Changing a nanobody against a periplasmic heavy metal sensor

The starting design is a nanobody that lies across the helices of its target, a periplasmic heavy metal sensor from an Acidobacteriota bacterium. All structures and binding effects here are computed, not measured.

Target: MRWHAAALLGFLVFLASGPVDAANQNGQRHGWWLSDEVRAHVELTDDQSARLDRIYKRALPKLRDSMRRLNAEEHTLSQLVADMGVEEIDVTRQVDRVEAVRSELSKTRLLMVFRMYRVLEPDQRDALDQWRNRDSSSQHSDRRRSRQR

Starting nanobody: EVQLVESGGGLVQPGGSLRLSCAASRFTSDADIMYWVRQAPGKGLEWVSEIDLGGSIIKYPDSVKGRFTISRDNAKNTLYLQMNSLRPEDTAVYYCAAEAWYPDPFAGDLMKHYRGQGTLVTVSS

Modelled complex:
């Protein structure tokens, strides 16, 4: 009985160990406030990290929505520019739509960053800025390590 | 950089099925979220389905719910859309798209978005 359970567990582990143990490998720890390295460098408390995470997760759906709408409006603009039957007024109206969505995205991002910075003490903000600036020399960093200003 | 290439489109009769594939050059953090959008003739882009890195199905719009199924194979860097019970109104160019799960909130232009060239699906008698 126990041997069959171990064999089934081995089989289940094989199935459960698909290409990425996604909960642990990448997607669960990519916010800098959840990274053990950055938390140690900045000296984040657990309470600060949790509050930063809540601020981020509250804003994230609106950020995604705005970014996708921006992509859709940019796609439409590309089609208009390629269309020989389009008047200049149609193009300029579409540019206005693109820029309105871009402004919305920028505001949402800025407000989120503003709220996150208010969680940090001044010396913690300095430490975070230092960490972000030193990251430019690392050529083995993936997307999260290449986030330079 | 993520490059996305769709395939599997074609002509199909109403009630039929098709499976679209999207090959990604690499599944990096820029492709943690993947999704399908479509553009019917004379219309804008419409969101069709979305899946995260862990393989959870996040949502479908009512227009396709119960008929379309999104899935991904991270070992093959491939996204799929199984489309069943196809209707003429499903006629569109279908694009796969990719974006980061956790964009850096402190980078000014961090929200990268990738979309492929599209594959045409025509549902007609």
């Amino acid at each position: 009985m126990r041997w069959h359970a171990a064999a089934l567990l081995g089989f289940l582990v094989f199935l459960a160990s698909g290409p990425v143990d996604a909960a642990n490998q990448n997607g669960q720890r990519h916010g800098w406030w959840l990274s053990d390295e950055v938390r140690a460098h900045v000296e984040l408390t657990d309470d600060q990290s949790a509050r930063l995470d809540r601020i981020y997760k509250r804003a994230l759906p609106k950020l995604r929505d705005s970014m996708r709408r921006l992509n859709a409006e940019e796609h439409t603009l590309s089609q208009l520019v390629a269309d020989m039957g389009v008047e200049e007024i149609d193009v300029t109206r579409q540019v206005d739509r693109v820029e309105a969505v871009r402004s919305e995205l920028s505001k949402t991002r800025l407000l989120m960053v503003f709220r996150m910075y208010r969680v940090l003490e001044p010396d913690q903000r300095d430490a975070l800025d230092q960490w972000r600036n030193r990251d430019s020399s690392s050529q083995h960093s993936d997307r999260r390590r290449s986030r330079q200003r | 950089e993520v490059q996305l290439v769709e395939s599997g489109g074609g002509l199909v009769q109403p009630g039929g099925s098709l499976r679209l594939s999207c090959a990604a050059s690499r599944f990096t953090s820029d492709a943690d979220i993947m999704y399908w959008v479509r553009q019917a003739p004379g219309k804008g882009l419409e969101w069709v389905s979305e899946i995260d890195l862990g393989g959870s199905i996040i949502k479908y719009p009512d227009s396709v719910k119960g008929r379309f199924t999104i899935s991904r194979d991270n070992a093959k860097n491939t996204l799929y859309l199984q489309m069943n019970s196809l209707r003429p109104e499903d006629t569109a160019v279908y694009y796969c798209a990719a974006e980061a799960w956790y964009p850096d909130p402190f980078a000014g232009d961090l929200m990268k978005h990738y979309r492929g060239q599209g594959t045409l699906v025509t549902v007609s008698s």

Numbering is sequential along each chain and follows no antibody scheme. The binder's CDR3 loop sets P105 and F106 against a hydrophobic patch that includes target W32, W33, Y56, M112 and Y117. Binder E50 and E99 form salt bridges with target R68, and E99 also reaches target R64, while the framework rests near target H75. All changes are made in the binder.

1. Q: G54 in CDR2 has no stable target contact, and A107 in CDR3 grazes target R109 and R132. What does G54D/A107S do? A: The modelled interaction gets weaker, and the starting design remains the running best. The variant cannot be placed reliably, so contacts offer no explanation.

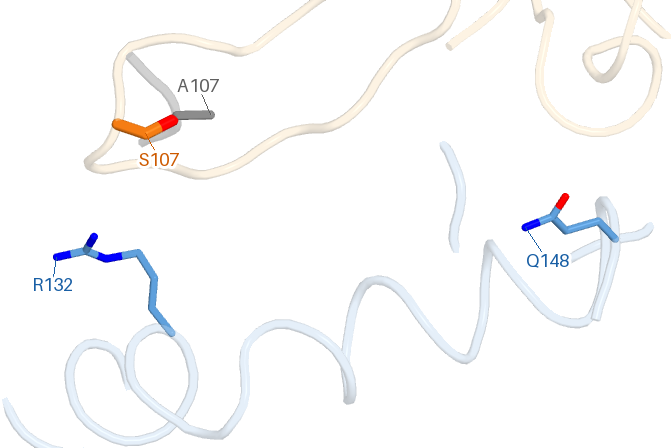
A107S near target R132 and Q148, with the old side chain gray, the new one orange and target residues blue. In every panel, a dashed line is a polar contact in that particular model; the text counts only contacts that most of the models share.

2. Q: In CDR3, Y102 rests on target H30 and Y56, and L110 on target R109. How does Y102S/L110F fare? A: Predicted affinity increases greatly, making this the running best. S102 has no lasting contact, but F110 lies against target Y56, L63, R109 and M112. In the shifted pose, binder D32 pairs with target R29, and binder W101 meets target R64 and M67. The larger ring probably fills the hydrophobic patch better, though neither change is tested alone.

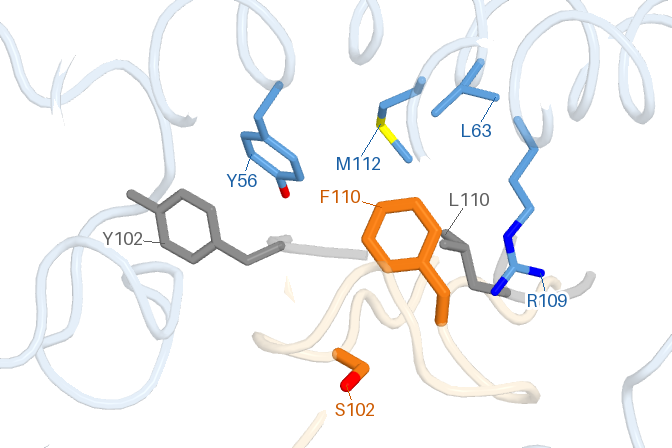
Y102S/L110F with target Y56, L63, R109 and M112, the old binder overlaid on the new pose.

3. Q: In CDR3, E99 forms salt bridges with target R64 and R68, while D104 pairs with target R132 and hydrogen-bonds to target W32. What follows from E99R/D104P? A: The pair is predicted to destabilize the complex severely, and no reliable pose emerges. Removing two acids that face arginines, and making one position positive, is a likely cause.

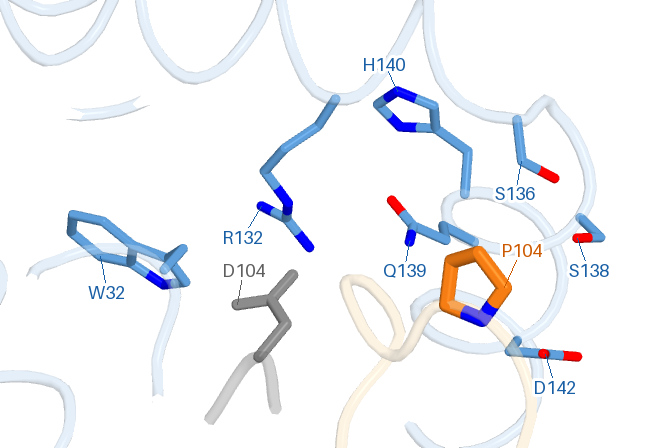
D104P overlaid on the earlier pose, near target W32 and R132.

4. Q: I33 in CDR1 leans on target R64, and G108 in CDR3 skims target R109. What about I33Y/G108E? A: This variant is expected to be a stronger binder and becomes the running best, retaining Y102S/L110F. Both positions keep their partners, while binder F106 gains a backbone hydrogen bond to target R109 and contact with target R132. A ring may suit the flat end of target R64, but either change could be responsible.

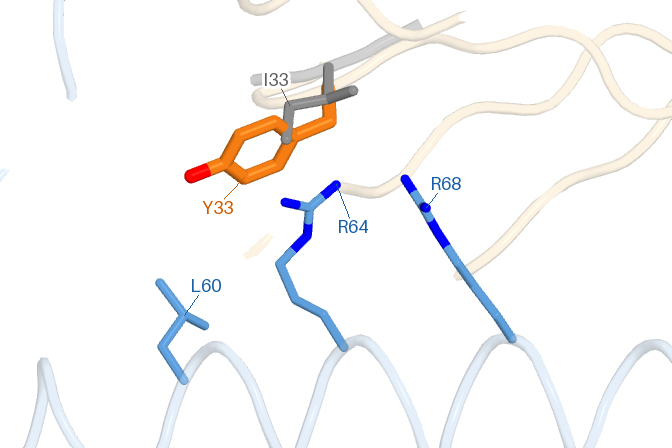
I33Y beside target L60, R64 and R68.

5. Q: L53 in CDR2 brushes target G27 and Q28, and binder S102 has no regular partner. What is the effect of L53R/S102G? A: Predicted affinity is about the same, so the running best stands. R53 comes near the like charge of target R29, with no evident net cost, and G102 stays unengaged.

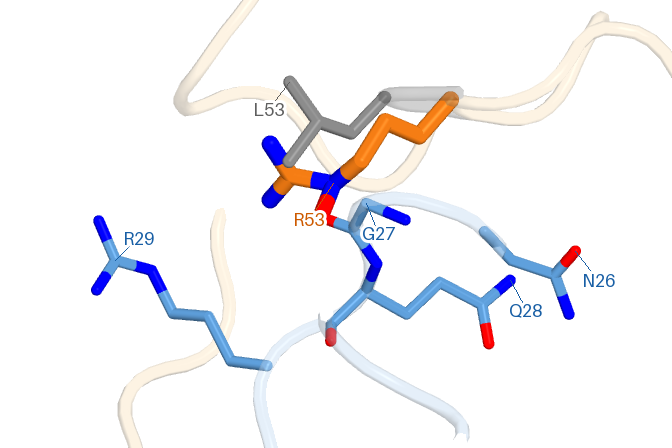
L53R beside target N26, G27, Q28 and R29.

6. Q: Binder Y33 lies against target R64, while binder S102 is unengaged. What happens with Y33P/S102D? A: The pair is computed to be unfavorable. P33 only grazes target R68, and D102 target R29. Backbone hydrogen bonds from binder P103 to target W32 and from binder F106 to target R109 disappear. Losing the ring against target R64 may unsettle the pose.

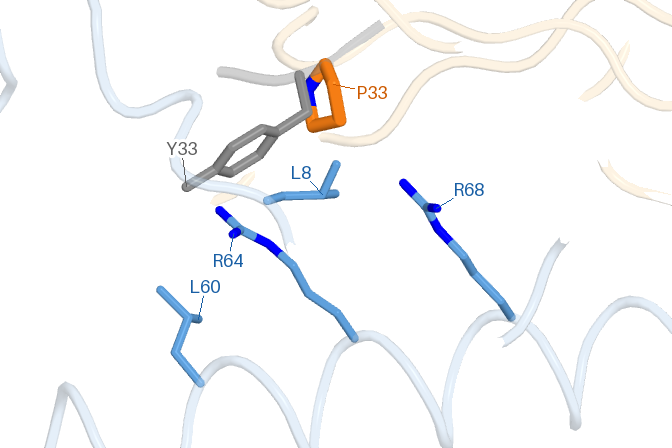
Y33P with target L60, R64 and R68.

7. Q: Binder Y33 contacts target R64, and A100 in CDR3 has no stable contact. How does Y33F/A100N compare? A: The modelled interaction is essentially unchanged. F33 still meets target R64 and N100 finds no partner, suggesting that the tyrosine hydroxyl is dispensable.

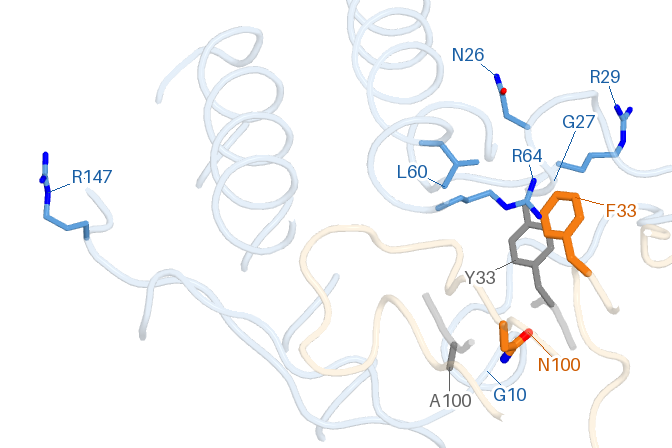
Y33F/A100N with target residues including R29, L60 and R64.

8. Q: Binder D104 sits against target W32 and pairs with target R132, while binder E108 skims target R109. What does D104M/E108R do? A: Predicted affinity decreases sharply. There is no trustworthy pose to inspect, but methionine cannot keep the salt bridge, and losing two negative charges near arginines could be costly.

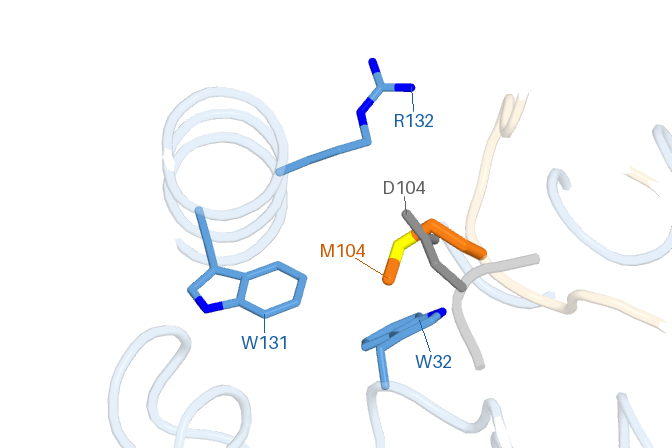
D104M with target W32, W131 and R132.

9. Q: Binder S102 lacks a partner, and binder D104 engages target W32 and R132. What comes of S102R/D104Y? A: This variant is expected to be a much weaker binder. R102 makes no lasting contact, and Y104 touches target W32, L128 and R132 without a salt bridge. Binder P105 loses target W33 and Y56, which binder P103 takes over. Aromatic bulk seems a poor substitute for the charge pair, although R102 may contribute.

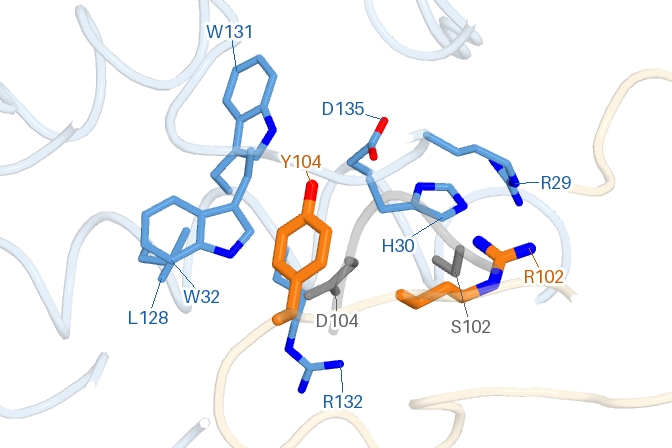
S102R/D104Y with target R29, H30, W32, L128 and R132.

10. Q: In CDR3, F106 nestles among target W32, V113, M116, Y117, L128 and R132, while Y114 has no stable contact. How does F106M/Y114F fare? A: It is computed to be about neutral. M106 loses target W32 and M116 but keeps the other neighbors, and F114 stays unengaged. A flexible hydrophobic side chain can apparently stand in for the ring.

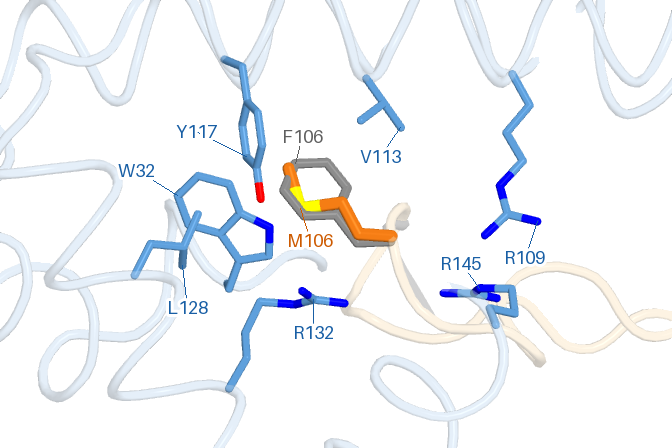
F106M among target W32, V113, Y117, L128 and R132.

11. Q: D30 in CDR1 has no regular partner, and binder E108 only brushes target R109. What about D30S/E108R? A: Predicted affinity holds roughly level. S30 remains free, and R108 still brushes target R109. Tolerance of this charge reversal suggests that D104M is the more damaging change in variant 8.

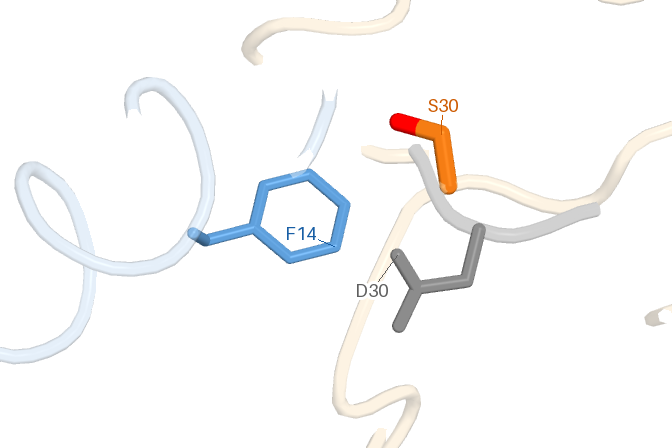
D30S with target F14, the old binder overlaid on the new pose.

12. Q: Binder F106 occupies the hydrophobic patch, and D109 in CDR3 grazes target R143. What happens with F106Y/D109E? A: The modelled interaction gets weaker. Y106 keeps target V113, Y117 and R132 but loses target W32, M116 and L128, along with its backbone hydrogen bonds. E109 has no lasting contact. A polar hydroxyl may fit this greasy site poorly, though its effect is not isolated.

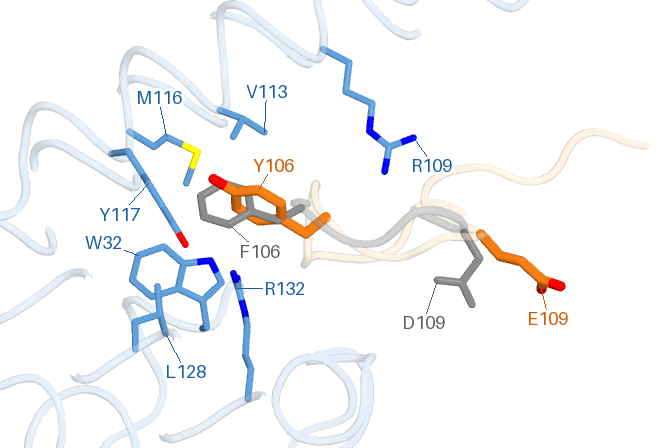
F106Y/D109E with target W32, V113, M116, Y117, L128 and R132.

13. Q: Binder L53 skims target G27 and Q28, and M111 in CDR3 rests on target M67 and L105. What does L53T/M111I do? A: It is predicted to destabilize the complex. T53 has no stable contact, and I111 retains only target M67. The shorter, branched isoleucine may lack the reach of methionine, although L53T could also matter.

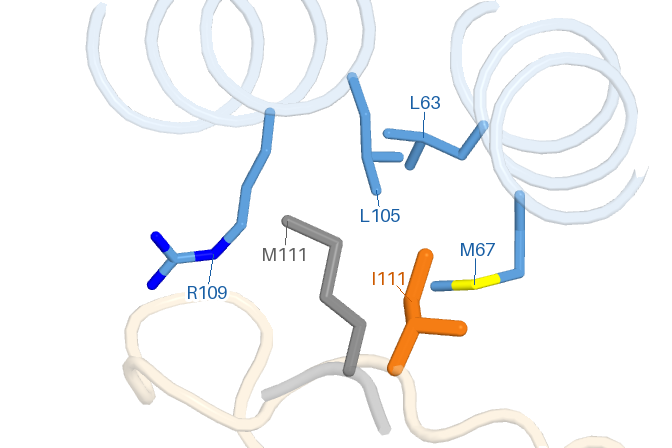
M111I with target L63, M67, L105 and R109.

14. Q: F27 in CDR1 is unengaged, and P103 in CDR3 shares a backbone-to-backbone hydrogen bond with target W32. How does F27Q/P103E compare? A: This variant is expected to bind about as well as the running best. Q27 grazes target R147, while E103 touches target H30 and keeps the hydrogen bond, which plausibly needs no particular side chain.

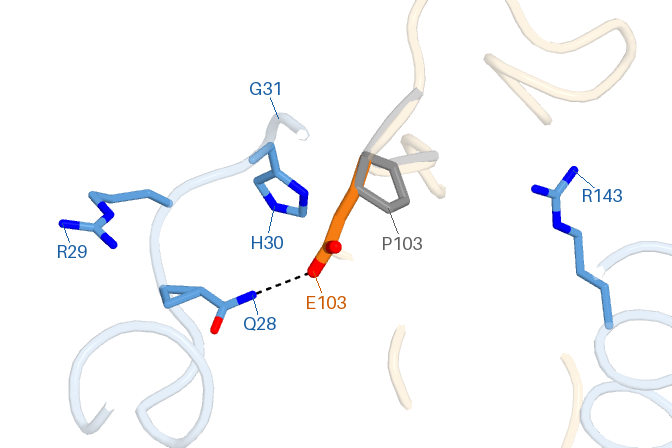
P103E near target Q28, R29, H30 and G31.

15. Q: Binder Y33 leans on target R64, and binder E99 pairs with target R64 and R68. What follows from Y33D/E99F? A: Predicted affinity decreases. D33 forms its own salt bridge with target R64, and F99 lies against target M67 and R68. Exchanging the places of ring and acid apparently fails to replace an acid that reaches both arginines.

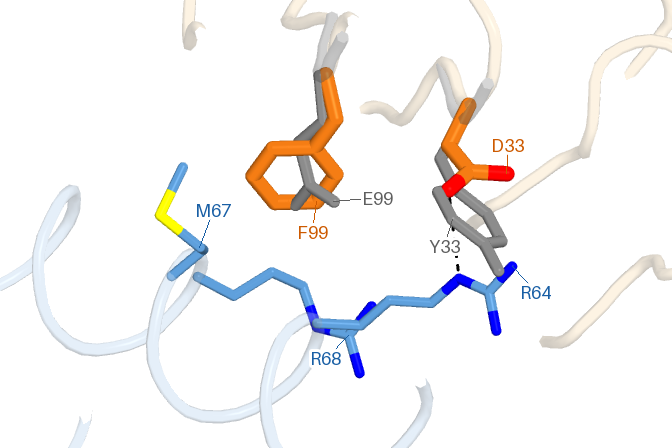
Y33D/E99F with target R64, M67 and R68, the old binder overlaid on the new pose.

16. Q: D52 in CDR2 has no stable contact, and binder P105 sits among target W33, Y56, M112 and M116. What is the effect of D52L/P105V? A: The changes are computed to be unfavorable. L52 skims target N26 and V105 keeps proline's partners, but binder P103 and D104 lose contacts with target W32, and binder F106 with target M116. Proline's rigidity may help position its neighbors.

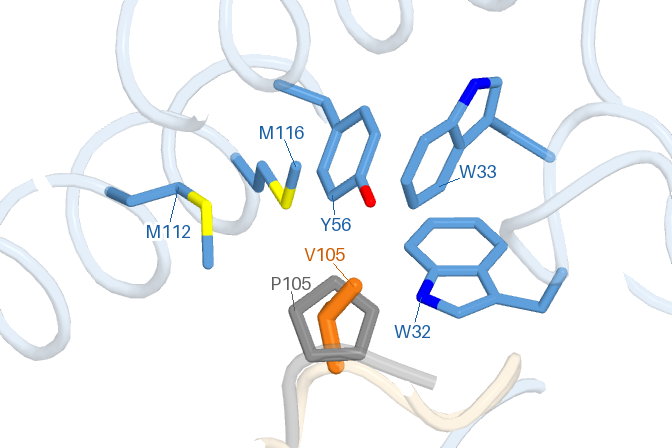
P105V among target W32, W33, Y56, M112 and M116.

17. Q: Y35 in CDR1 rests against target R68, and binder F106 fills the patch around target Y117. How does Y35R/F106M fare? A: The modelled interaction gets far weaker. R35 meets target N71, M106 keeps only target W32, V113 and Y117, and binder E99 loses its salt bridges. Since variant 10 tolerates F106M, the likelier cause is a positive charge introduced near target R64 and R68.

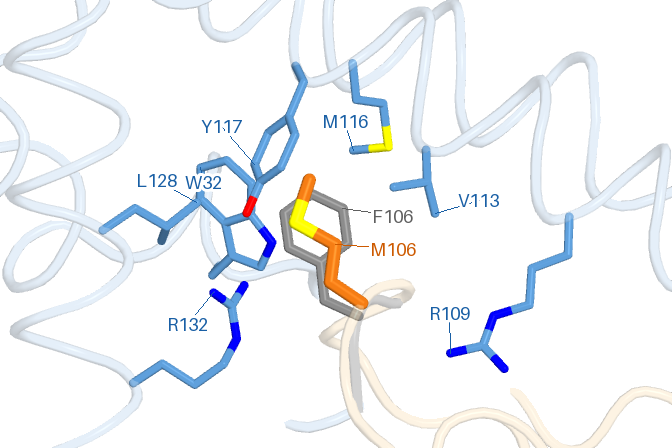
F106M with target W32, V113, M116 and Y117.

18. Q: Binder Y33 contacts target R64, and binder P103 bonds to the backbone of target W32. What about Y33W/P103E? A: Predicted affinity hardly moves. W33 and E103 both preserve those contacts, consistent with one position accepting various rings and the other working through its backbone.

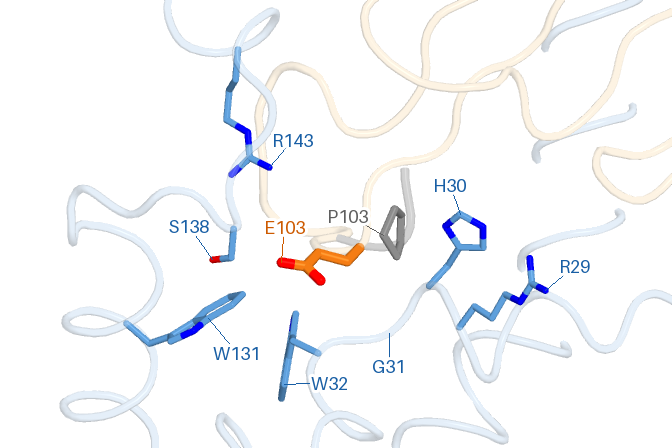
P103E beside target R29, H30, G31 and W32.

The best design overall is variant 4, which carries I33Y/Y102S/G108E/L110F. It is expected to be a much stronger binder than the start, though its interface is predicted with only moderate confidence.

Final nanobody: EVQLVESGGGLVQPGGSLRLSCAASRFTSDADYMYWVRQAPGKGLEWVSEIDLGGSIIKYPDSVKGRFTISRDNAKNTLYLQMNSLRPEDTAVYYCAAEAWSPDPFAEDFMKHYRGQGTLVTVSS

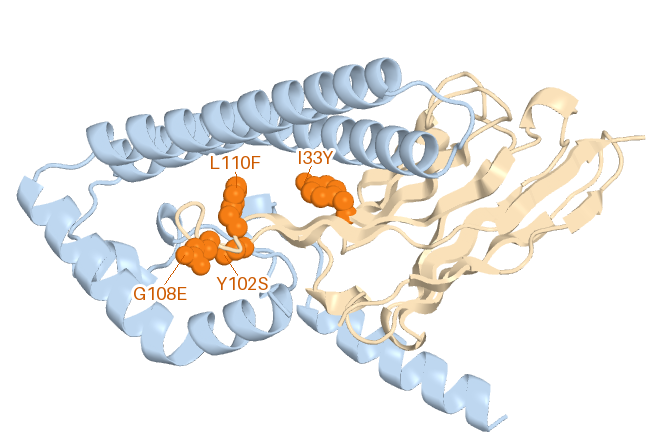
The final complex, with the target pale blue, the binder pale orange and side chains that differ from the start as orange spheres.

Against this target, the predictions favor a CDR3 that covers the hydrophobic patch with nonpolar side chains. In the binder, that means proline at 105, phenylalanine or methionine at 106, phenylalanine at 110 and methionine at 111, with W101 lying against target L60, L63 and R64. They also favor acids placed to meet the target's arginines: binder E50 and E99 for target R64 and R68, and binder D104 for target R132. An aromatic ring at binder position 33, whether tyrosine, phenylalanine or tryptophan, covers target R64, and binder Y35 covers target R68. The framework contacts around target H75 are present in both the start and the final design, but are never varied.

Binder positions 27, 30, 100, 103, 108 and 114 appear tolerant of the substitutions tried on the final design. The predictions disfavor variants that remove the binder's acid at 99 or 104, or that place arginine at 35, proline at 33, valine at 105, tyrosine at 106 or isoleucine at 111. Because every variant pairs two changes, each of these single-position preferences remains an inference.